Client: My target is a Bacilli protein annotated as containing a tetratricopeptide repeat group 5 domain, and this may be just one domain of it. The site is a mostly helical surface toward its N-terminal end.

Target sequence: MSSEELEDALLGLGSTYRTLGEYEKSKQIFLKGMETYPDNKAIQTFYAMTLYNLKEHSKAMEILLNCLTETTKDPAILSYRKAIDFYSNQLDRLWK

Starting minibinder, 73 residues: SDKELLYELFKETSEAGVKLAEKFFGPPAAERLKKKIKKVEELSEEGEEDAEPAMVRIMPRFFFYFFRFLRRQ

Backbone model:
């Protein structure tokens, strides 16, 4: 069984659970997927959607911003990578 | 192992996939999926060499059902 096939199976199952409204089961499947395949950005993206359903909004945003800066080829976004990375894990911070 | 993970995923995906098919595509779609799952289970119970490839082929269909449903909305 290829790694690609197993990656697709984990992504599919996690997404199926999310669509059924079984968000904690979805989360556990996606966590297994990310532990096994940490470079798979599709799994990370769907994990973030499940976190949103679980009201873990700041963590969902952090994951998606990290995915954005790691995968983008847009030179405008790349020129702000350090700023995006700086904010991505402190979105709940209040600025004075 | 990979073989144990495949069987665990196949069983869990089959159950969730049937629920998804019934909820969003109705009982006839769920019944067709159950028949396909049963054929794969029979291959596995009989020790057929084709069992593991058949499990691999059927599991992505749950993901395809999900995305096709969303596009239709």
């Amino acid at each position: 069984m290829s790694s690609e096939e197993l990656e697709d199976a984990l992504l599919g199952l996690g997404s199926t659970y999310r669509t059924l409204g079984e968000y904690e089961k979805s989360k556990q499947i996606f966590l297994k997927g990310m532990e096994t395949y940490p470079d798979n950005k599709a799994i990370q993206t769907f994990y973030a959607m499940t976190l949103y359903n679980l009201k873990e909004h700041s963590k969902a945003m952090e994951i998606l911003l990290n995915c954005l800066t790691e995968t983008t080829k847009d030179p405008a976004i790349l020129s702000y990578r350090k700023a995006i990375d700086f904010y991505s894990n402190q979105l709940d911070r209040l600025w004075k | 192992s990979d073989k144990e993970l495949l069987y665990e995923l196949f069983k869990e995906t089959s159950e969730a996939g049937v629920k998804l098919a019934e909820k969003f595509f109705g009982p006839p779609a769920a019944e067709r999926l159950k028949k396909k799952i049963k054929k794969v289970e029979e291959l596995s119970e009989e020790g057929e060499e084709d069992a593991e490839p058949a499990m691999v082929r059927i599991m992505p269909r749950f993901f395809f059902y999900f995305f096709r449903f969303l596009r239709r909305q």

Consultant: The binder faces that surface with helices 1 and 3. All the structures and binding outcomes here come from computation, with nothing measured.

Client: What does Ala16Trp do in binder helix 1?

Consultant: It is predicted to impair binding, so the starting design remains the current lead. Ala16 lies against the target's Tyr17, and with tryptophan there the candidate has no reliable docked structure. The large indole probably cannot fit where a methyl group sat.

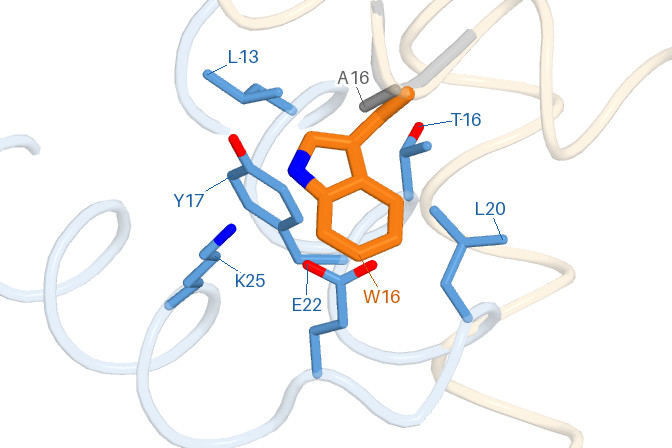
Ala16Trp laid onto the earlier pose near target Thr16, Tyr17 and Leu20, with the old side chain gray, the new one orange and target residues blue. Throughout, dashed lines are the polar contacts of just the one model drawn; a bond that most other predictions lack is treated as absent in the text.

Client: How about Glu12Gln + Val56Leu + Phe63Asn?

Consultant: That combination is predicted to improve binding and becomes the current lead. In helix 1, Gln12 keeps glutamate's packing on target Leu13 and its hydrogen bond to Tyr17, without the charge, though it no longer packs on that tyrosine. In helix 3, Leu56 touches target Met1 and Glu5, as valine did. Asn63 trades phenylalanine's packing on target Leu11, Gly12 and Ser15 for a hydrogen bond to Thr16.

The pose also shifts, bringing binder Asp2 and Leu6 onto target Leu6, and binder Leu9 onto target Ala9. No single edit can take the credit.

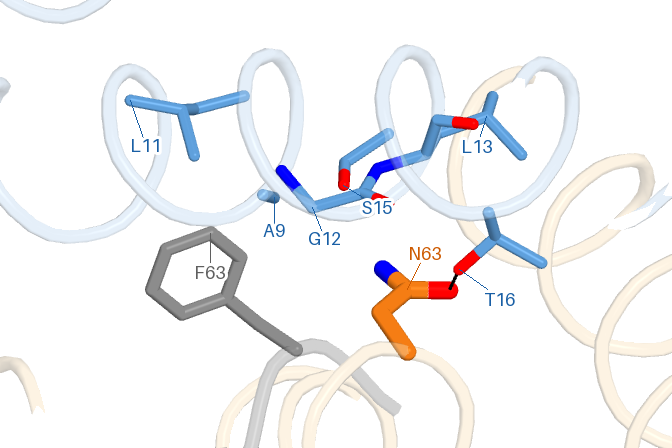
Phe63Asn with target Leu11, Gly12, Ser15 and Thr16.

Client: And Gln12Ile?

Consultant: Isoleucine is predicted to impair binding severely. Glutamine packs on target Leu13 and hydrogen-bonds to Tyr17, whereas this candidate finds no convincing pose. Isoleucine's side chain cannot make that bond, and its branching near the backbone may also fit poorly.

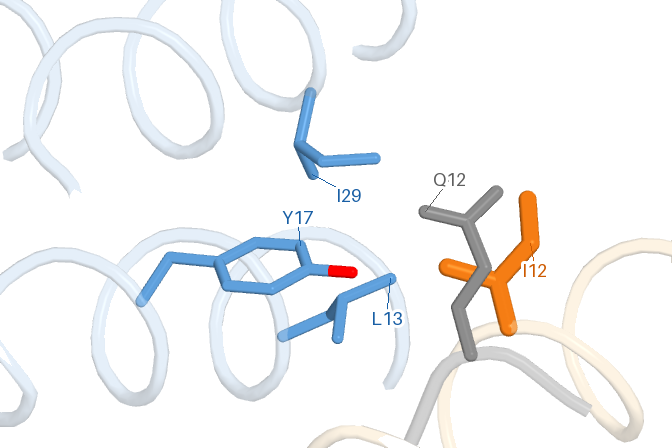
Gln12Ile beside target Leu13, Tyr17 and Ile29.

Client: What about Leu9Tyr + Leu20Thr + Phe64Ser?

Consultant: Together they are predicted to impair binding greatly, and the docking becomes uncertain. In the current lead, helix 1 sets Leu9 against target Ala9 and Leu10, and its own Leu20 against target Thr16, Thr19 and Leu20. Tyrosine could crowd the first patch, and threonine could underfill the second. Phe64, in helix 3, has no consistent target contact but might support the binder's fold. Any of the three could be responsible.

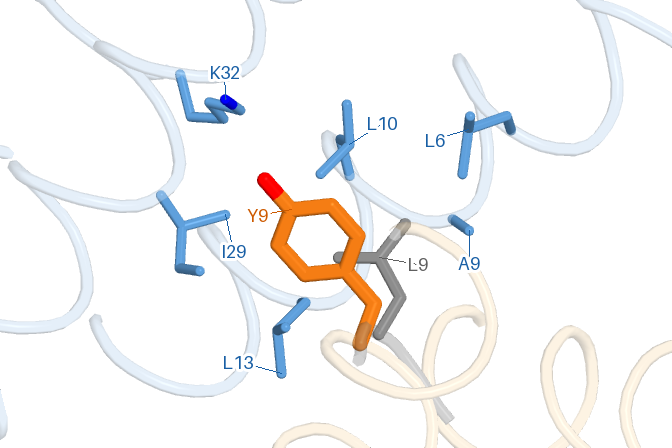
Leu9Tyr among target Leu6, Ala9, Leu10 and Leu13.

Client: How does Lys23Arg fare?

Consultant: Predicted binding is essentially unchanged, so the current lead stays. Lys23, in helix 1, only grazes target Thr19 and Leu20. Arginine packs on that leucine and hydrogen-bonds to its backbone. A bond at the rim may do little more than replace one with water.

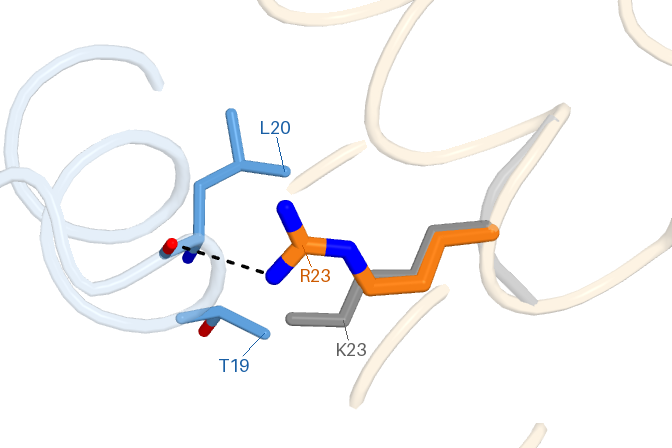
Lys23Arg near target Thr19 and Leu20.

Client: Suppose the binder takes Leu20Phe.

Consultant: The edit is predicted to impair binding and is set aside. Phenylalanine meets the same target residues as leucine: Thr16, Thr19 and Leu20. Elsewhere, binder Phe66 gains contact with target Ser15 and binder Phe69 with Thr19, while binder Leu9 leaves target Ala9. The ring may nudge the helices into a poorer fit, though the contacts don't settle it.

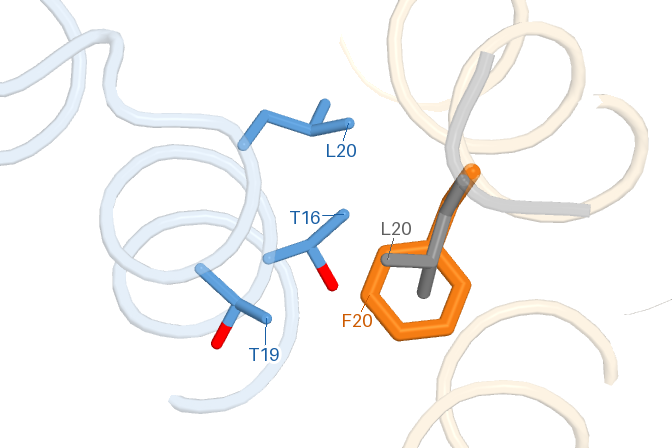
Binder edit Leu20Phe against target Thr16, Thr19 and Leu20.

Client: What happens with Leu6Arg + Leu9Tyr + Leu56Phe?

Consultant: They are predicted to impair binding sharply, leaving no trustworthy pose. The three binder leucines cover neighbouring patches: Leu6 on target Met1 and Leu6, Leu9 on target Ala9 and Leu10, and Leu56 on target Met1 and Glu5. A charge and two rings plausibly disrupt this largely hydrophobic packing. Both candidates containing Leu9Tyr do badly, but neither isolates it.

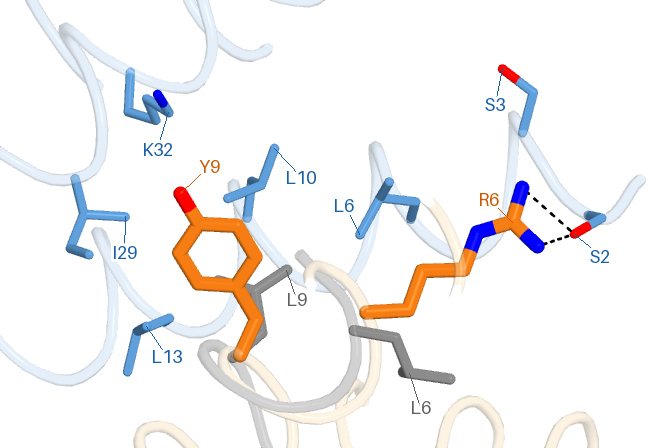
Leu9Tyr and Leu6Arg near target Leu6, Leu10, Leu13 and Lys32.

Client: And Thr13Ser + Lys23Arg + Phe66Ile?

Consultant: This set is predicted to improve binding, and all three edits enter the current lead. Ser13, in helix 1, brushes target Leu13 as threonine did. Arg23 again packs on target Leu20 and bonds to its backbone. In helix 3, Ile66 lightly touches target Ser15, Thr16 and Thr19, where phenylalanine had no stable contact in the previous lead. Arginine alone made little difference, so the smaller side chains may help the helices settle, but their contributions cannot be separated.

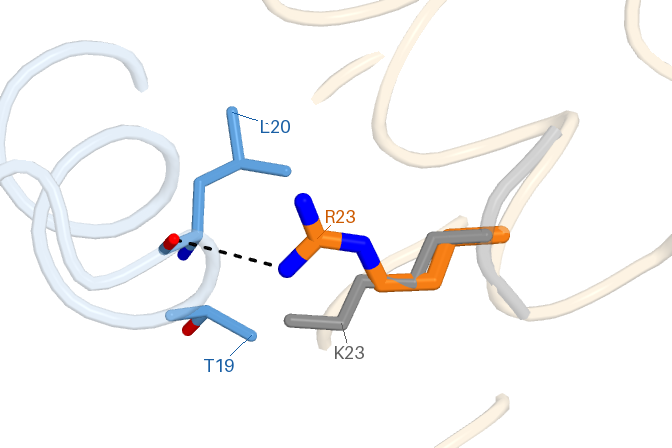
Lys23Arg alongside target Thr19 and Leu20.

Client: What of Glu52Leu + Leu56Ala + Asn63Phe, all in helix 3?

Consultant: The trio is predicted to impair binding, so none is kept. Position 52 makes no lasting target contact with either residue. Ala56 retains target Glu5 but loses Met1. Asn63 now packs on target Gly12, and phenylalanine adds Leu11 to that. The lost methionine contact or the returning ring could be the cost, but neither is tested alone.

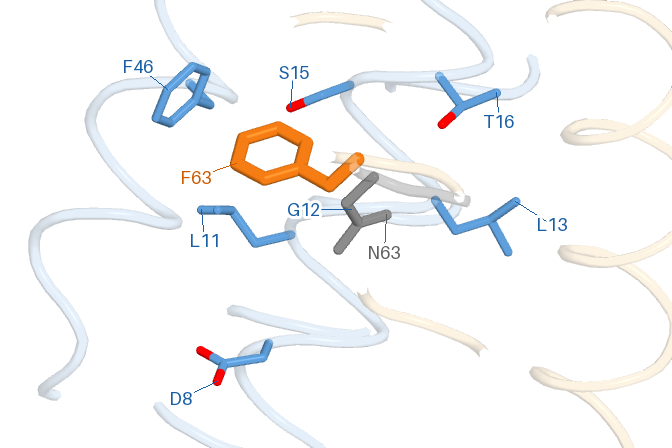
Asn63Phe near target Asp8, Leu11, Gly12 and Ser15.

Client: Does Tyr65Lys matter?

Consultant: It leaves predicted binding about the same and is not adopted. Neither side chain at this helix 3 position steadily touches the target, which probably explains why such different chemistry is tolerated.

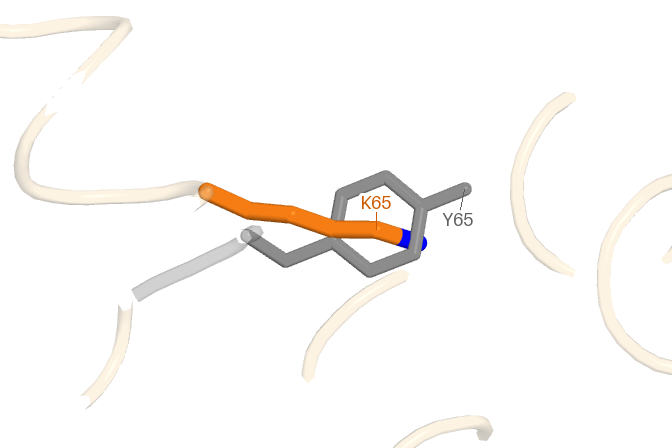
Tyr65Lys, with no target residue close enough to draw.

Client: What does Met59Leu do?

Consultant: Leucine is predicted to improve binding, giving a new current lead. Both side chains pack from helix 3 onto target Ala9. Binder Leu5 gains contact with target Leu10 and binder Phe69 with Thr19, while Asn63 loses target Gly12. Leucine is shorter and less flexible than methionine, so it may seat more neatly on the small alanine.

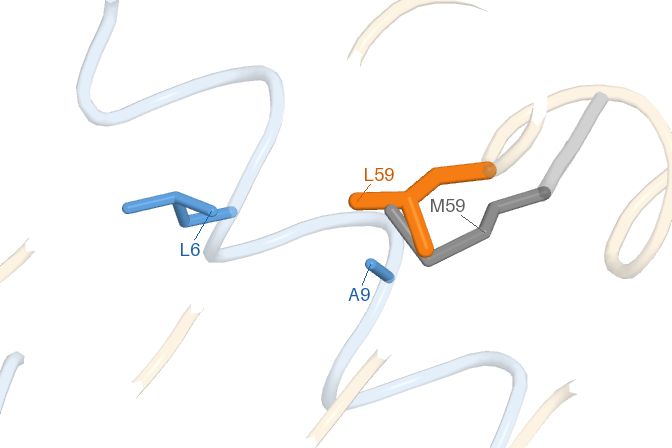
Met59Leu beside target Leu6 and Ala9.

Client: And Ala54Ile?

Consultant: That one is predicted to impair binding and is dropped. Neither residue at this helix 3 position has a regular target contact, yet binder Leu9 loses its packing on target Ala9. Extra bulk might disturb the binder's own helix packing, but the contacts give no direct explanation.

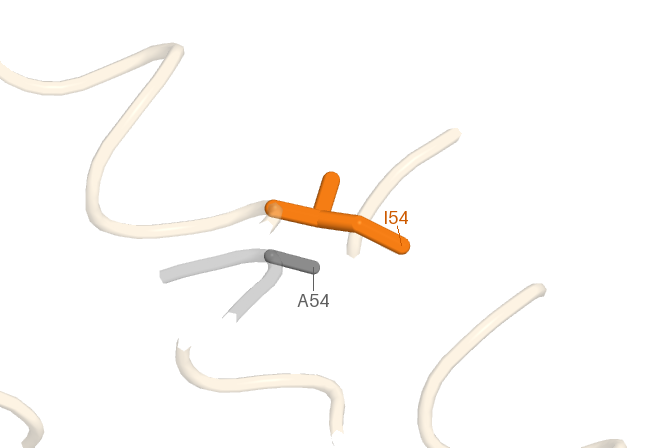
Ala54Ile, with no target residue near enough to show.

Client: What if we make Arg23Lys?

Consultant: Binding is predicted to hold roughly level, and the current lead keeps arginine. Lysine gives up the backbone hydrogen bond to target Leu20 and only skims that residue. As with the opposite swap, the bond seems to count for little.

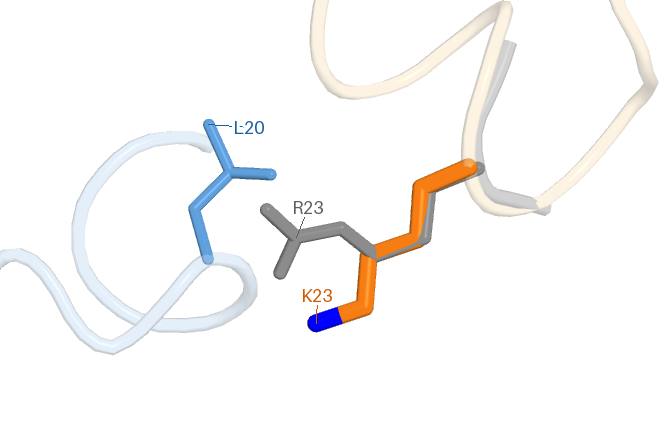
Arg23Lys next to target Leu20.

Client: How does Gln12Tyr compare?

Consultant: It is predicted to impair binding heavily. Glutamine's contacts with target Leu13 and Tyr17 give way to a complex with no dependable pose. Tyrosine can hydrogen-bond, but its rigid ring would place the hydroxyl quite differently. Taken with isoleucine, this suggests the spot needs a slender, flexible side chain with a polar tip.

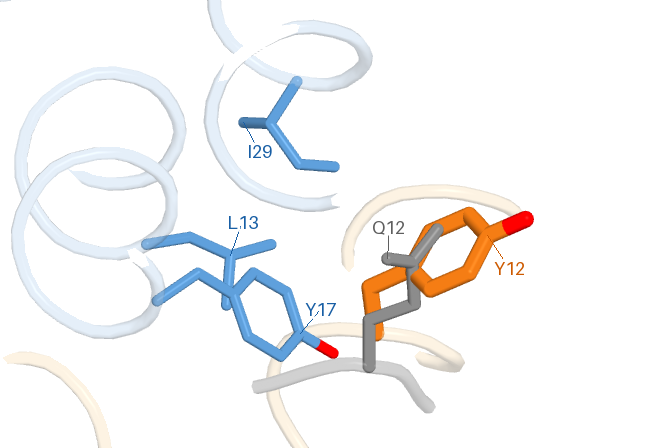
Gln12Tyr with target Leu13, Tyr17 and Ile29.

Client: What about Pro60Lys?

Consultant: This edit is predicted to improve binding and joins the current lead. Proline has no persistent target contact, while lysine packs on target Glu5 and forms a salt bridge with it. Binder Phe67 also gains target Ser15 and Phe46, although binder Leu5, Leu9 and Phe69 lose target Leu10, Ala9 and Thr19, respectively. The charge pairing probably helps, and removing a proline may also regularize helix 3.

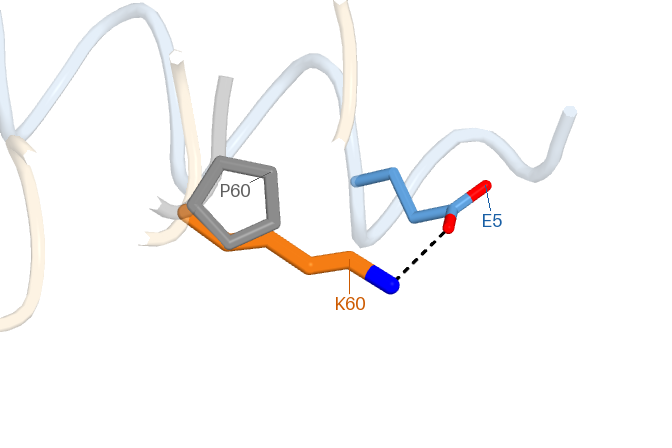
Pro60Lys beside target Glu5.

Client: And Lys3Thr?

Consultant: Predicted binding hardly moves, so lysine stays. At the start of helix 1, either residue just brushes target Met1, apparently too lightly to matter.

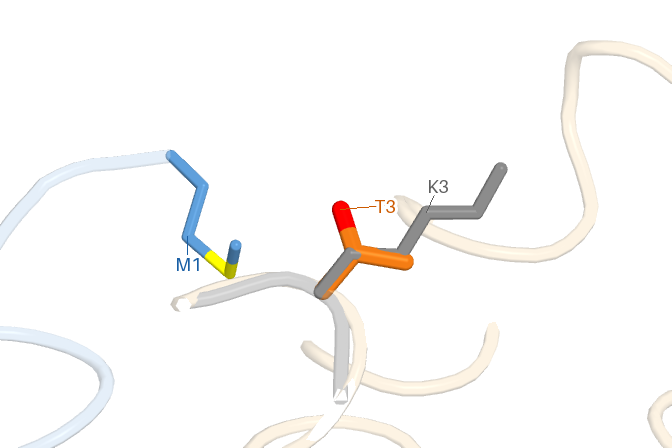
Lys3Thr near target Met1.

Client: Which design comes out best overall?

Consultant: The current lead, carrying Glu12Gln + Thr13Ser + Lys23Arg + Val56Leu + Met59Leu + Pro60Lys + Phe63Asn + Phe66Ile. It is predicted to bind far better than the start, with a confidently modelled interface.

Final sequence: SDKELLYELFKQSSEAGVKLAERFFGPPAAERLKKKIKKVEELSEEGEEDAEPAMLRILKRFNFYIFRFLRRQ

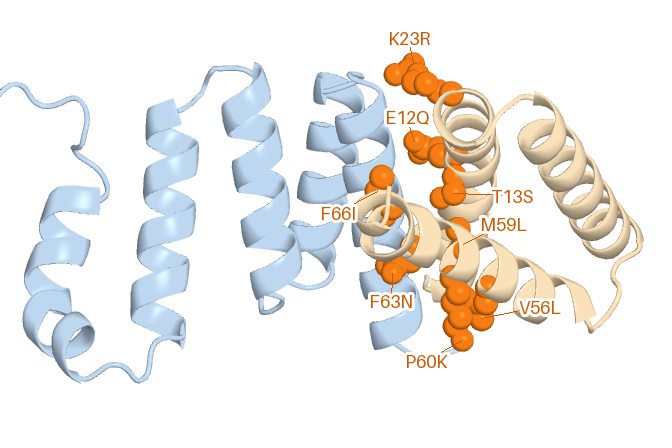
The whole final complex, with the target pale blue, the binder pale orange and side chains that differ from the start as orange spheres.

Client: So what does this target want from a binder?

Consultant: The predictions favor moderately sized hydrophobic side chains, with a few well-placed polar ones. On helix 1, binder leucines 5, 6 and 9 cover target Met1, Leu6 and Leu10, and binder Leu20 covers target Thr16, Thr19 and Leu20. Target Tyr17 is best met by a small residue at binder position 16 and a slim hydrogen-bonding one, such as glutamine, at 12. Binder Lys19 pairs with target Glu22, though it is untested and lies near the like-charged Lys25.

On helix 3, the predictions favor leucine at 59 against target Ala9 and lysine at 60 against Glu5. Binder Leu56 on target Met1 and Glu5, Asn63 now bonded to the backbone of target Asp8, and Ile66 on target Ser15, Thr16 and Thr19 have support only from combined edits. Binder Phe67 extends the packing to target Leu11 and Phe46.

Binder positions 3, 23 and 65 tolerate the swaps tried. The predictions argue against tryptophan at 16, isoleucine or tyrosine at 12, phenylalanine at 20 and isoleucine at 54, and less certainly against tyrosine at 9.